# Recognizing acidic and nonpolar groups on a bacterial helix-turn-helix protein

A surface that mixes carboxylates with nonpolar side chains poses two problems at once. A binder must cover the nonpolar groups while compensating any charges that it deprives of water. Such a site, formed by helices and loops of a bacterial DNA binding HTH domain-containing protein, was the target of an antibody Fv. Nothing was measured: all structures and effects on binding were computed predictions.

Target sequence: MIDTSRLVGIIYSRGLSRAKVAKKLGITPKTFYEKMKKGVFTSTEIEAMIVMLDIDAPMEIFFSQVVAQEATRGKGEK

Starting design: VH: QITLKESGPTLVKPTQTLTLTCTFSGFSLSTDTRSASWIRQPPGKALEWLASIYSDGRKSYNPSLKSRLTVTKDTSKNQVVLTMTNMDPVDTATYYCARRYSRSFRYWGQGTLVTVSS VL: DIQMTQSPSSLSTSVGDRVTITCRASQDIMYFLAWYQQKPGKAPKLLIYDSSKLASGVASRFSGSGSGTDFTFTISSLQPEDVATYFCQQSLSSVRTFGQGTKLEIK

Predicted complex (target, then binder):
């Protein structure tokens, strides 16, 4: 679902840390770690990370096996 | 001012191997964090992505062409090289190299037309 | 692969008119879509990225919108220099795919 090793590698290659990414997302480092392990981020969080980390190919990182049709990104969630 | 320039043969025969080189100016590939890509366009047809090479050395290839493609990077020459085996007349196209910005192709070479015929 | 379908395939309109081109993805691509302009014999030029962000140096009459599967590209007031082919490209997947293009002409 999420390729956590690639995501962590990208975070470090951008000169950031998991704690700094969590802060930019508005969540705690503990919450970020838990979401990483479970592979469950909201679509808003995924979109923010893609931009923040300048991710080239988001699908291969956040949807590494199958494209989720009903990911945590709800179209009416605002 | 960032520029990209494709070079290589403009005419190849069927079954031959095509090698194209993209030379970058205005920045160094050794410090670049952006991917570089090869894209082609048959006359009058849609663009088709072929391959990308990433800053960490990973590569991705168009699945329909993967067995025929190799992309490499030579940072000492500031170049990216595409090799495509077993050329066929249907591979006649303008071949572009491009450099990513965000997730889009911001910088393009002017392209080189490669004709595959006997 | 993610298929990109544009509409219309060609369009003829007058200087000063509003132009609208649509692009549909075969699956949800969030907002990771770009629009390009290509003139004959030239490389594509990036106009819009991430659905609605204007690329540097691009005129403000160009705009984009949409997310999910349906996207719109607009020229607010067509100029003579806008005669070109326009196409979309999804950037969610490393396997980048392009729309077939919309040829824009002036009457």
């Amino acid at each position: 679902m999420i390729d956590t090793s690639r995501l962590v590698g990208i975070i470090y290659s951008r000169g950031l840390s998991r704690a700094k990414v969590a802060k930019k997302l508005g969540i705690t480092p503990k919450t970020f770690y838990e979401k990483m392990k479970k592979g469950v981020f909201t679509s808003t969080e995924i979109e923010a990370m893609i931009v923040m980390l300048d991710i080239d190919a988001p699908m291969e990182i956040f949807f590494s096996q199958v494209v989720a049709q009903e990911a945590t990104r709800g179209k009416g969630e605002k | 001012q960032i520029t990209l320039k494709e070079s290589g043969p403009t005419l190849v025969k069927p079954t031959q191997t095509l090698t194209l080189t993209c030379t970058f100016s205005g920045f160094s590939l050794s410090t670049d964090t952006r991917s570089a890509s090869w894209i082609r366009q048959p006359p009058g047809k849609a663009l088709e992505w072929l391959a990308s090479i990433y800053s960490d050395g990973r590569k991705s290839y168009n699945p329909s062409l993967k067995s025929r493609l190799t992309v490499t990077k030579d940072t000492s020459k500031n170049q990216v090289v595409l090799t495509m085996t077993n050329m066929d007349p249907v591979d006649t196209a303008t071949y572009y190299c491009a450099r990513r910005y965000s997730r889009s192709f911001r910088y393009w070479g002017q392209g080189t037309l490669v004709t595959v015929s006997s | 692969d993610i298929q990109m379908t544009q509409s219309p395939s060609s369009l003829s309109t007058s200087v000063g008119d509003r132009v609208t081109i649509t692009c549909r993805a075969s699956q949800d691509i969030m907002y990771f879509l770009a629009w390009y302009q290509q003139k004959p014999g030239k490389a594509p030029k990036l106009l819009i990225y991430d659905s609605s962000k204007l690329a540097s140096g691009v005129a403000s009459r160009f705009s984009g919108s949409g997310s999910g599967t349906d996207f719109t590209f607009t020229i607010s007031s067509l100029q003579p220099e806008d005669v070109a082919t326009y196409f979309c490209q999804q950037s969610l997947s490393s396997v980048r795919t392009f729309g077939q293009g919309t040829k824009l002409e002036i009457k």

Numbering runs sequentially along each chain, without an antibody scheme. Binder residues are marked VH or VL, and unmarked residues belong to the target.

In the starting model, VH mainly faced the loop bearing Asp54 and Asp56, while VL lay across Glu47, Ile50, Pro58, Met59, Glu60 and Phe63 and also reached Asp56. Each variant was made from the working design, the best so far, and compared with it. Only predicted improvements were carried forward.

## 1. VL Ser93Asn

VL Ser93Asn weakened predicted affinity for the target. The serine, in CDR-L3, had rested against Met59. The variant could not be placed reliably on the target, so the idea that the larger amide fitted poorly remained an inference.

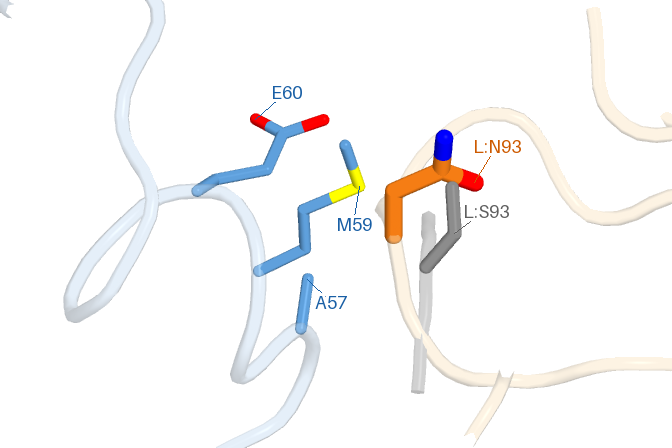
VL Ser93Asn, with the old side chain in gray, the new one in orange, and target residues Ala57, Met59 and Glu60 in blue. In every panel, a dashed line is a polar contact in that particular model; the text follows the consensus of the predictions, so the two can differ.

## 2. VL Met30Thr

With VL Met30Thr, the binder was expected to bind less well. The CDR-L1 methionine had lain against Glu47 and Phe63, whereas threonine made no lasting contact. Its short, branched side chain probably lacked the reach, and new packing of VL Phe32 against Pro58 did not compensate.

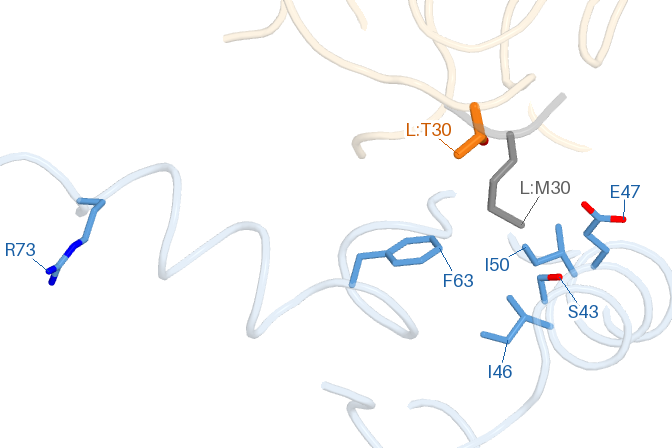
VL Met30Thr with target residues Ile46, Glu47, Ile50 and Phe63.

## 3. VL Leu92His

According to the model, VL Leu92His severely impaired recognition. This CDR-L3 leucine had covered Pro58 and Met59 while its backbone hydrogen-bonded to that of Met59. No dependable binding geometry emerged with histidine, whose polar ring presumably suited these nonpolar neighbors badly.

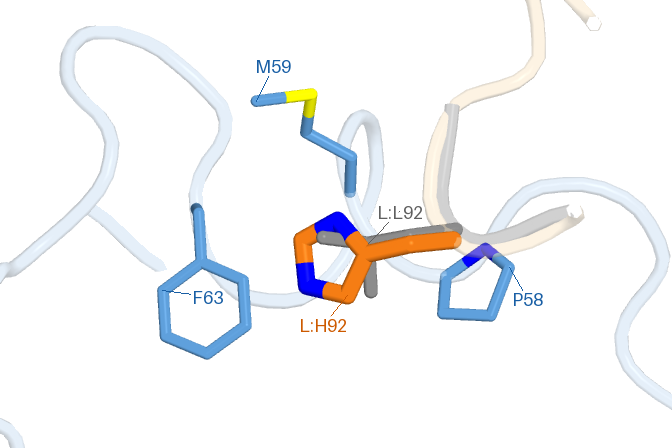
VL Leu92His laid onto the earlier design's pose, with target residues Pro58, Met59 and Phe63.

## 4. VL Ser93Tyr

When VL Ser93Tyr was tried, modelled binding dropped. As with asparagine, serine's contact with Met59 gave way to an uncertain placement of the binder. Both results suggested limited room at this position.

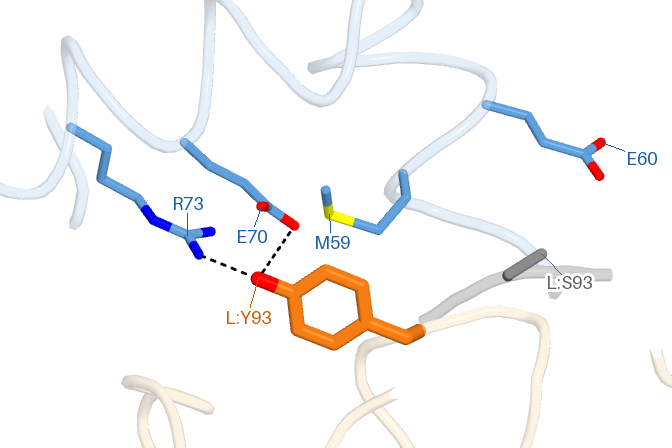
VL Ser93Tyr with target residues Met59, Glu60, Glu70 and Arg73.

## 5. VH Tyr54Asp

The VH Tyr54Asp variant appeared, by prediction, to bind about as strongly as the working design. The CDR-H2 tyrosine had leaned on Asp56, and aspartate found no stable partner. That packing apparently contributed little, although tyrosine stayed in the design.

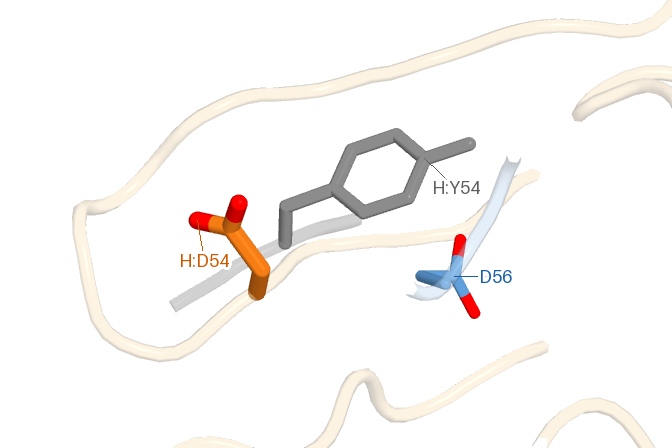
VH Tyr54Asp with target residue Asp56.

## 6. VH Ser102Arg

VH Ser102Arg improved predicted affinity and entered the working design. In CDR-H3, serine had only grazed Asp54, and arginine merely brushed Val51 and Asp54. Elsewhere, however, VH Arg103 gained a salt bridge to Asp54 and VL Met30 reached Ile46. The benefit may have come from these indirect changes, or from added positive charge near an acidic loop.

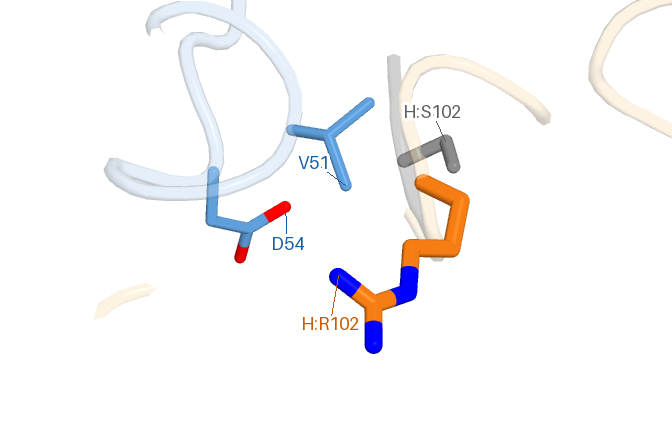
VH Ser102Arg with target residues Val51 and Asp54.

## 7. VH Arg58Tyr

With VH Arg58Tyr, binding was predicted to be worse. The CDR-H2 arginine had touched Arg6 despite their like charges. Tyrosine kept the contact without the repulsion, and VH Tyr54 gained a hydrogen bond to Asp56, so the contacts did not explain the loss.

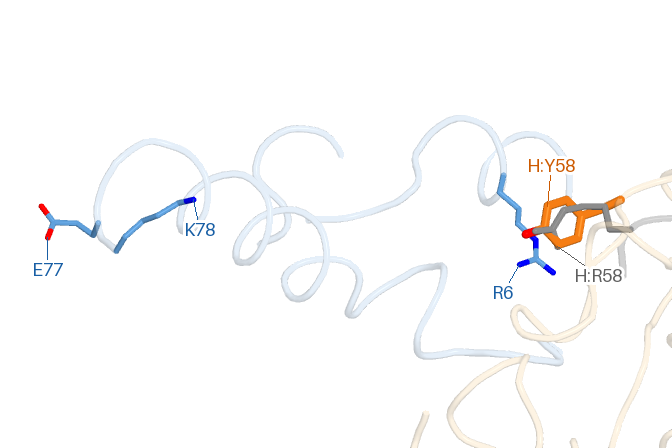
VH Arg58Tyr with target residues Arg6, Glu77 and Lys78.

## 8. VH Ser35Val

In the model, VH Ser35Val enhanced recognition, and the mutation was retained. This CDR-H1 position exchanged a hydrogen bond to Asp56 for packing against it, while VH Tyr54 became a hydrogen-bond partner of that aspartate. VH Arg100 lost its salt bridge to Asp54 but also escaped the like charge of Arg14. Snugger packing around a still well-bonded Asp56 was a plausible explanation.

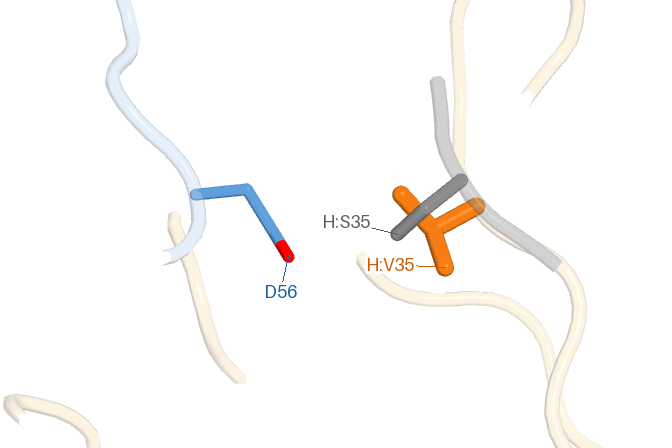
VH Ser35Val with target residue Asp56.

## 9. VH Arg103Leu

On introducing VH Arg103Leu, computed binding fell sharply. The CDR-H3 arginine had hydrogen-bonded to the backbones of Ile50 and Ile55, paired with Asp54, and lain along Ile50, Ile55, Asp56 and Pro58. Leucine yielded no trustworthy complex, probably because it offered neither the charge nor the hydrogen-bond donors of a guanidinium group.

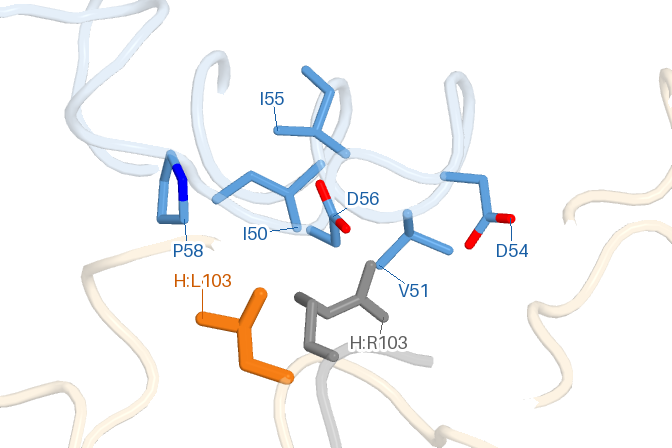
VH Arg103Leu with target residues Ile50, Asp54, Ile55, Asp56 and Pro58.

## 10. VL Phe32Tyr

The VL Phe32Tyr variant was predicted to bind far less strongly than the working design. The CDR-L1 phenylalanine had covered Glu47 and Ile50. Tyrosine met Ile50 and Pro58 instead, and VL Met30 lost Ile46 and Glu47. A hydroxyl is costly to bury without a partner, and accommodating it may have disturbed the loop.

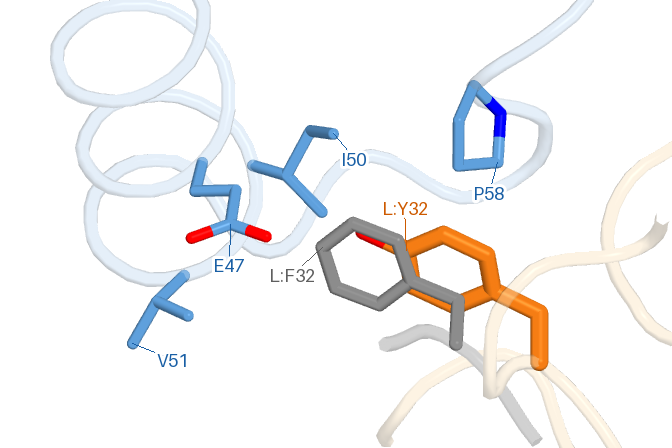
VL Phe32Tyr with target residues Glu47, Ile50, Val51 and Pro58.

## 11. VL Tyr31Trp

VL Tyr31Trp lowered predicted affinity. Either ring at this CDR-L1 position rested on Glu47, but with tryptophan VL Met30 lost Ile46 and VL Phe32 gained Pro58. The bulkier indole seemed to displace its neighbors without finding a new partner.

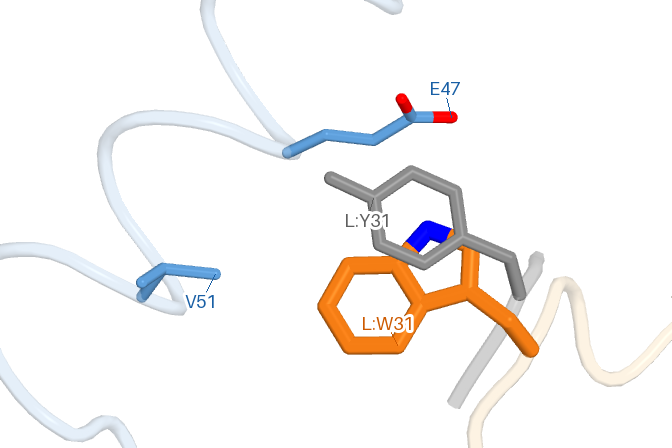
VL Tyr31Trp with target residues Glu47 and Val51.

## 12. VL Arg96Lys

Once VL Arg96Lys was made, weaker binding was predicted. Lysine preserved this CDR-L3 residue's hydrogen bond to the Asp56 backbone but lost the salt bridge to its side chain. Positive charge alone was apparently insufficient, perhaps because only the broad guanidinium could engage both at once.

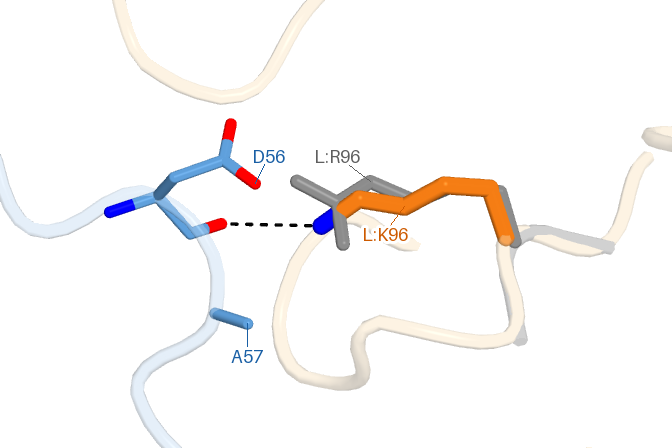
VL Arg96Lys, with the old binder laid onto the new pose beside target residues Asp56 and Ala57.

## 13. VL Ser94Tyr

By the model's estimate, VL Ser94Tyr left recognition essentially intact, and it was not adopted. The CDR-L3 serine had touched and hydrogen-bonded to Glu60. Tyrosine also touched Glu60 and bonded to it through its own backbone, which may explain why the side chain mattered little.

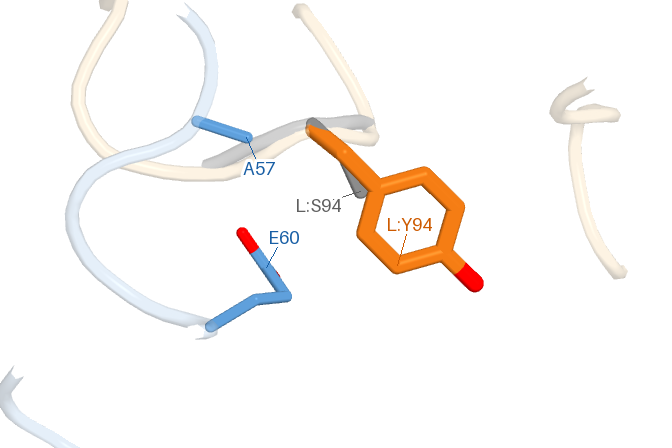
VL Ser94Tyr with target residues Ala57 and Glu60.

## 14. VL Leu92Gly

When VL Leu92Gly was tried, predicted binding declined. Glycine kept the backbone hydrogen bond to Met59 but gave up the packing against Pro58 and Met59. The binder shifted, bringing VL Ile29 against Met59 and VL Phe32 against both residues. Meanwhile, VH Arg103 lost its bonds to the Ile50 backbone and Asp54, and VL Met30 left Ile46. A side chain here probably helped to seat both domains.

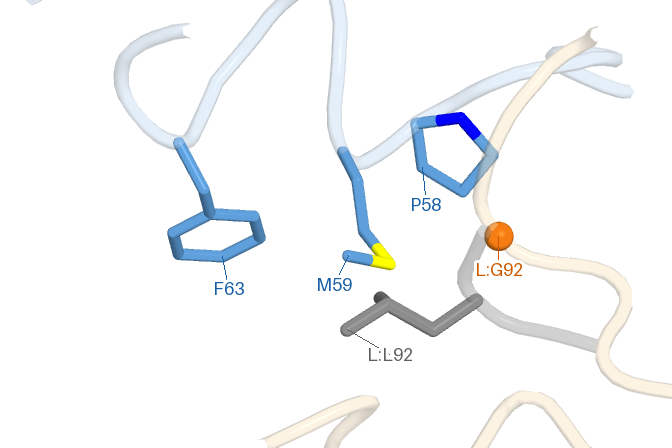
VL Leu92Gly with target residues Pro58, Met59 and Phe63.

## 15. VL Leu92Ile

The VL Leu92Ile variant seemed in the model to bind about as strongly as the working design, which kept leucine. Isoleucine reproduced the packing against Pro58 and Met59 and the backbone hydrogen bond, suggesting that the position of the branch was unimportant.

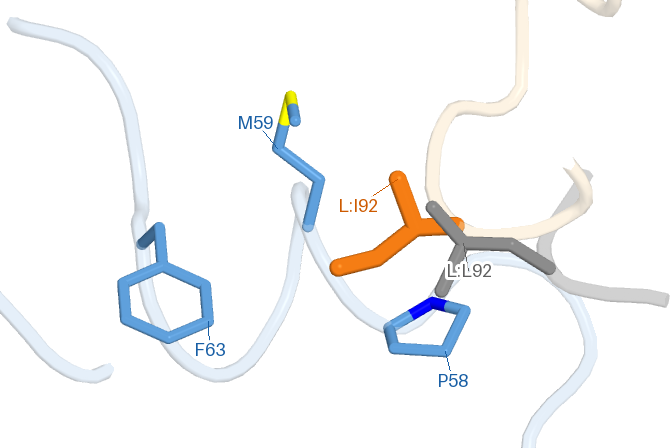
VL Leu92Ile with target residues Pro58, Met59 and Phe63.

## 16. VL Tyr31Lys

VL Tyr31Lys raised predicted affinity and was carried forward. Lysine lay against Glu47 as tyrosine had, with no salt bridge evident, so contacts alone did not account for the gain. A flexible cation may have complemented this acidic neighbor better than either aromatic ring.

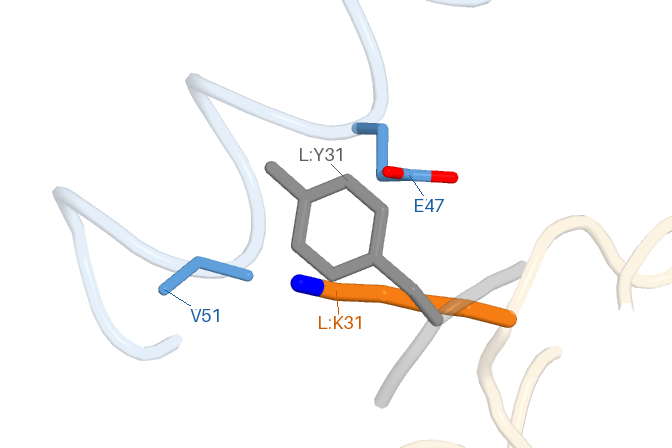
VL Tyr31Lys with target residues Glu47 and Val51.

## 17. VL Phe32Ser

With VL Phe32Ser in place, the binder was expected to hold the target less well. Where the ring had covered Glu47 and Ile50, serine scarcely reached Ile50. VH Arg103 also lost its hydrogen bonds to the Ile50 and Ile55 backbones and its contact with Pro58, suggesting that the ring had helped to position it.

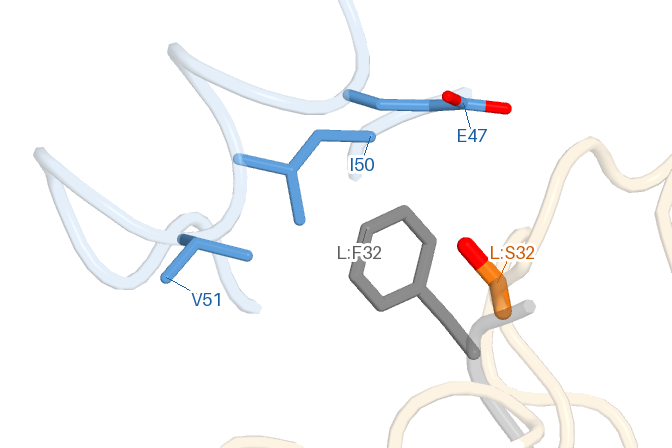
VL Phe32Ser with target residues Glu47, Ile50 and Val51.

## 18. VL Leu92Val

According to the model, VL Leu92Val left recognition about the same, so leucine remained. Valine kept the backbone hydrogen bond to Met59 but not the packing against Pro58 and Met59. Since glycine had fared worse with the same loss, some aliphatic bulk may have mattered more than those particular contacts.

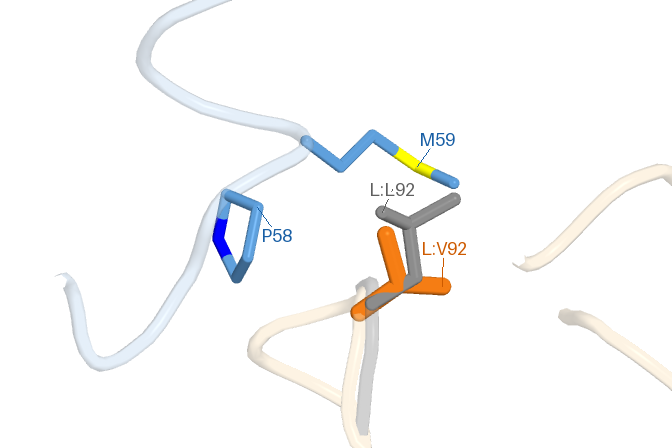
VL Leu92Val with target residues Pro58 and Met59.

## The final design

The best design combined VH Ser35Val/VH Ser102Arg/VL Tyr31Lys. Its interface was modelled with confidence, and it was predicted to bind far better than the starting Fv.

Final sequence: VH: QITLKESGPTLVKPTQTLTLTCTFSGFSLSTDTRVASWIRQPPGKALEWLASIYSDGRKSYNPSLKSRLTVTKDTSKNQVVLTMTNMDPVDTATYYCARRYRRSFRYWGQGTLVTVSS VL: DIQMTQSPSSLSTSVGDRVTITCRASQDIMKFLAWYQQKPGKAPKLLIYDSSKLASGVASRFSGSGSGTDFTFTISSLQPEDVATYFCQQSLSSVRTFGQGTKLEIK

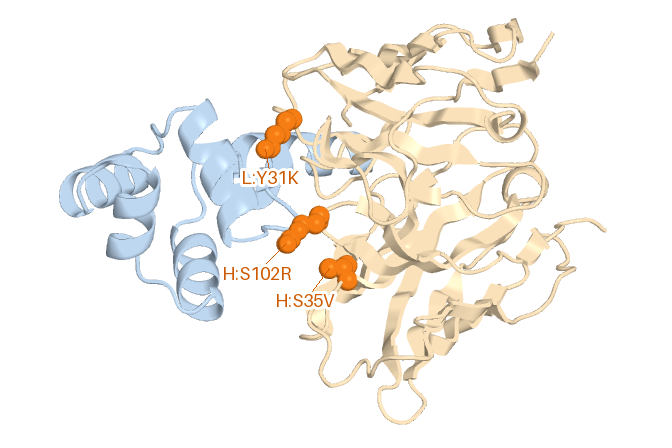
The final complex, with the target in pale blue, the binder in pale orange, and side chains that differ from the start as orange spheres.

## What this target asked of a binder

At the acidic loop, the predictions favored arginines that engaged both carboxylate and backbone: VH Arg103 at Asp54, Ile50 and Ile55, and VL Arg96 at Asp56. Beside them, they favored nonpolar cover from VL Phe32 over Ile50, the long VL Met30 toward Ile46 and Phe63, and leucine, isoleucine or valine at VL 92 near Met59. They also preferred valine at VH 35, a small serine at VL 93, and cations at VH 58, VH 102 and VL 31. VH 54 and VL 94 each tolerated the one substitution tried.

The largest predicted penalties came from replacing VH Arg103 with leucine, adding a hydroxyl to VL Phe32, and placing histidine at VL 92. The predictions also argued against short polar residues at VL 30 or VL 32, glycine at VL 92, added bulk at VL 31 or VL 93, and treating lysine as a substitute for VL Arg96.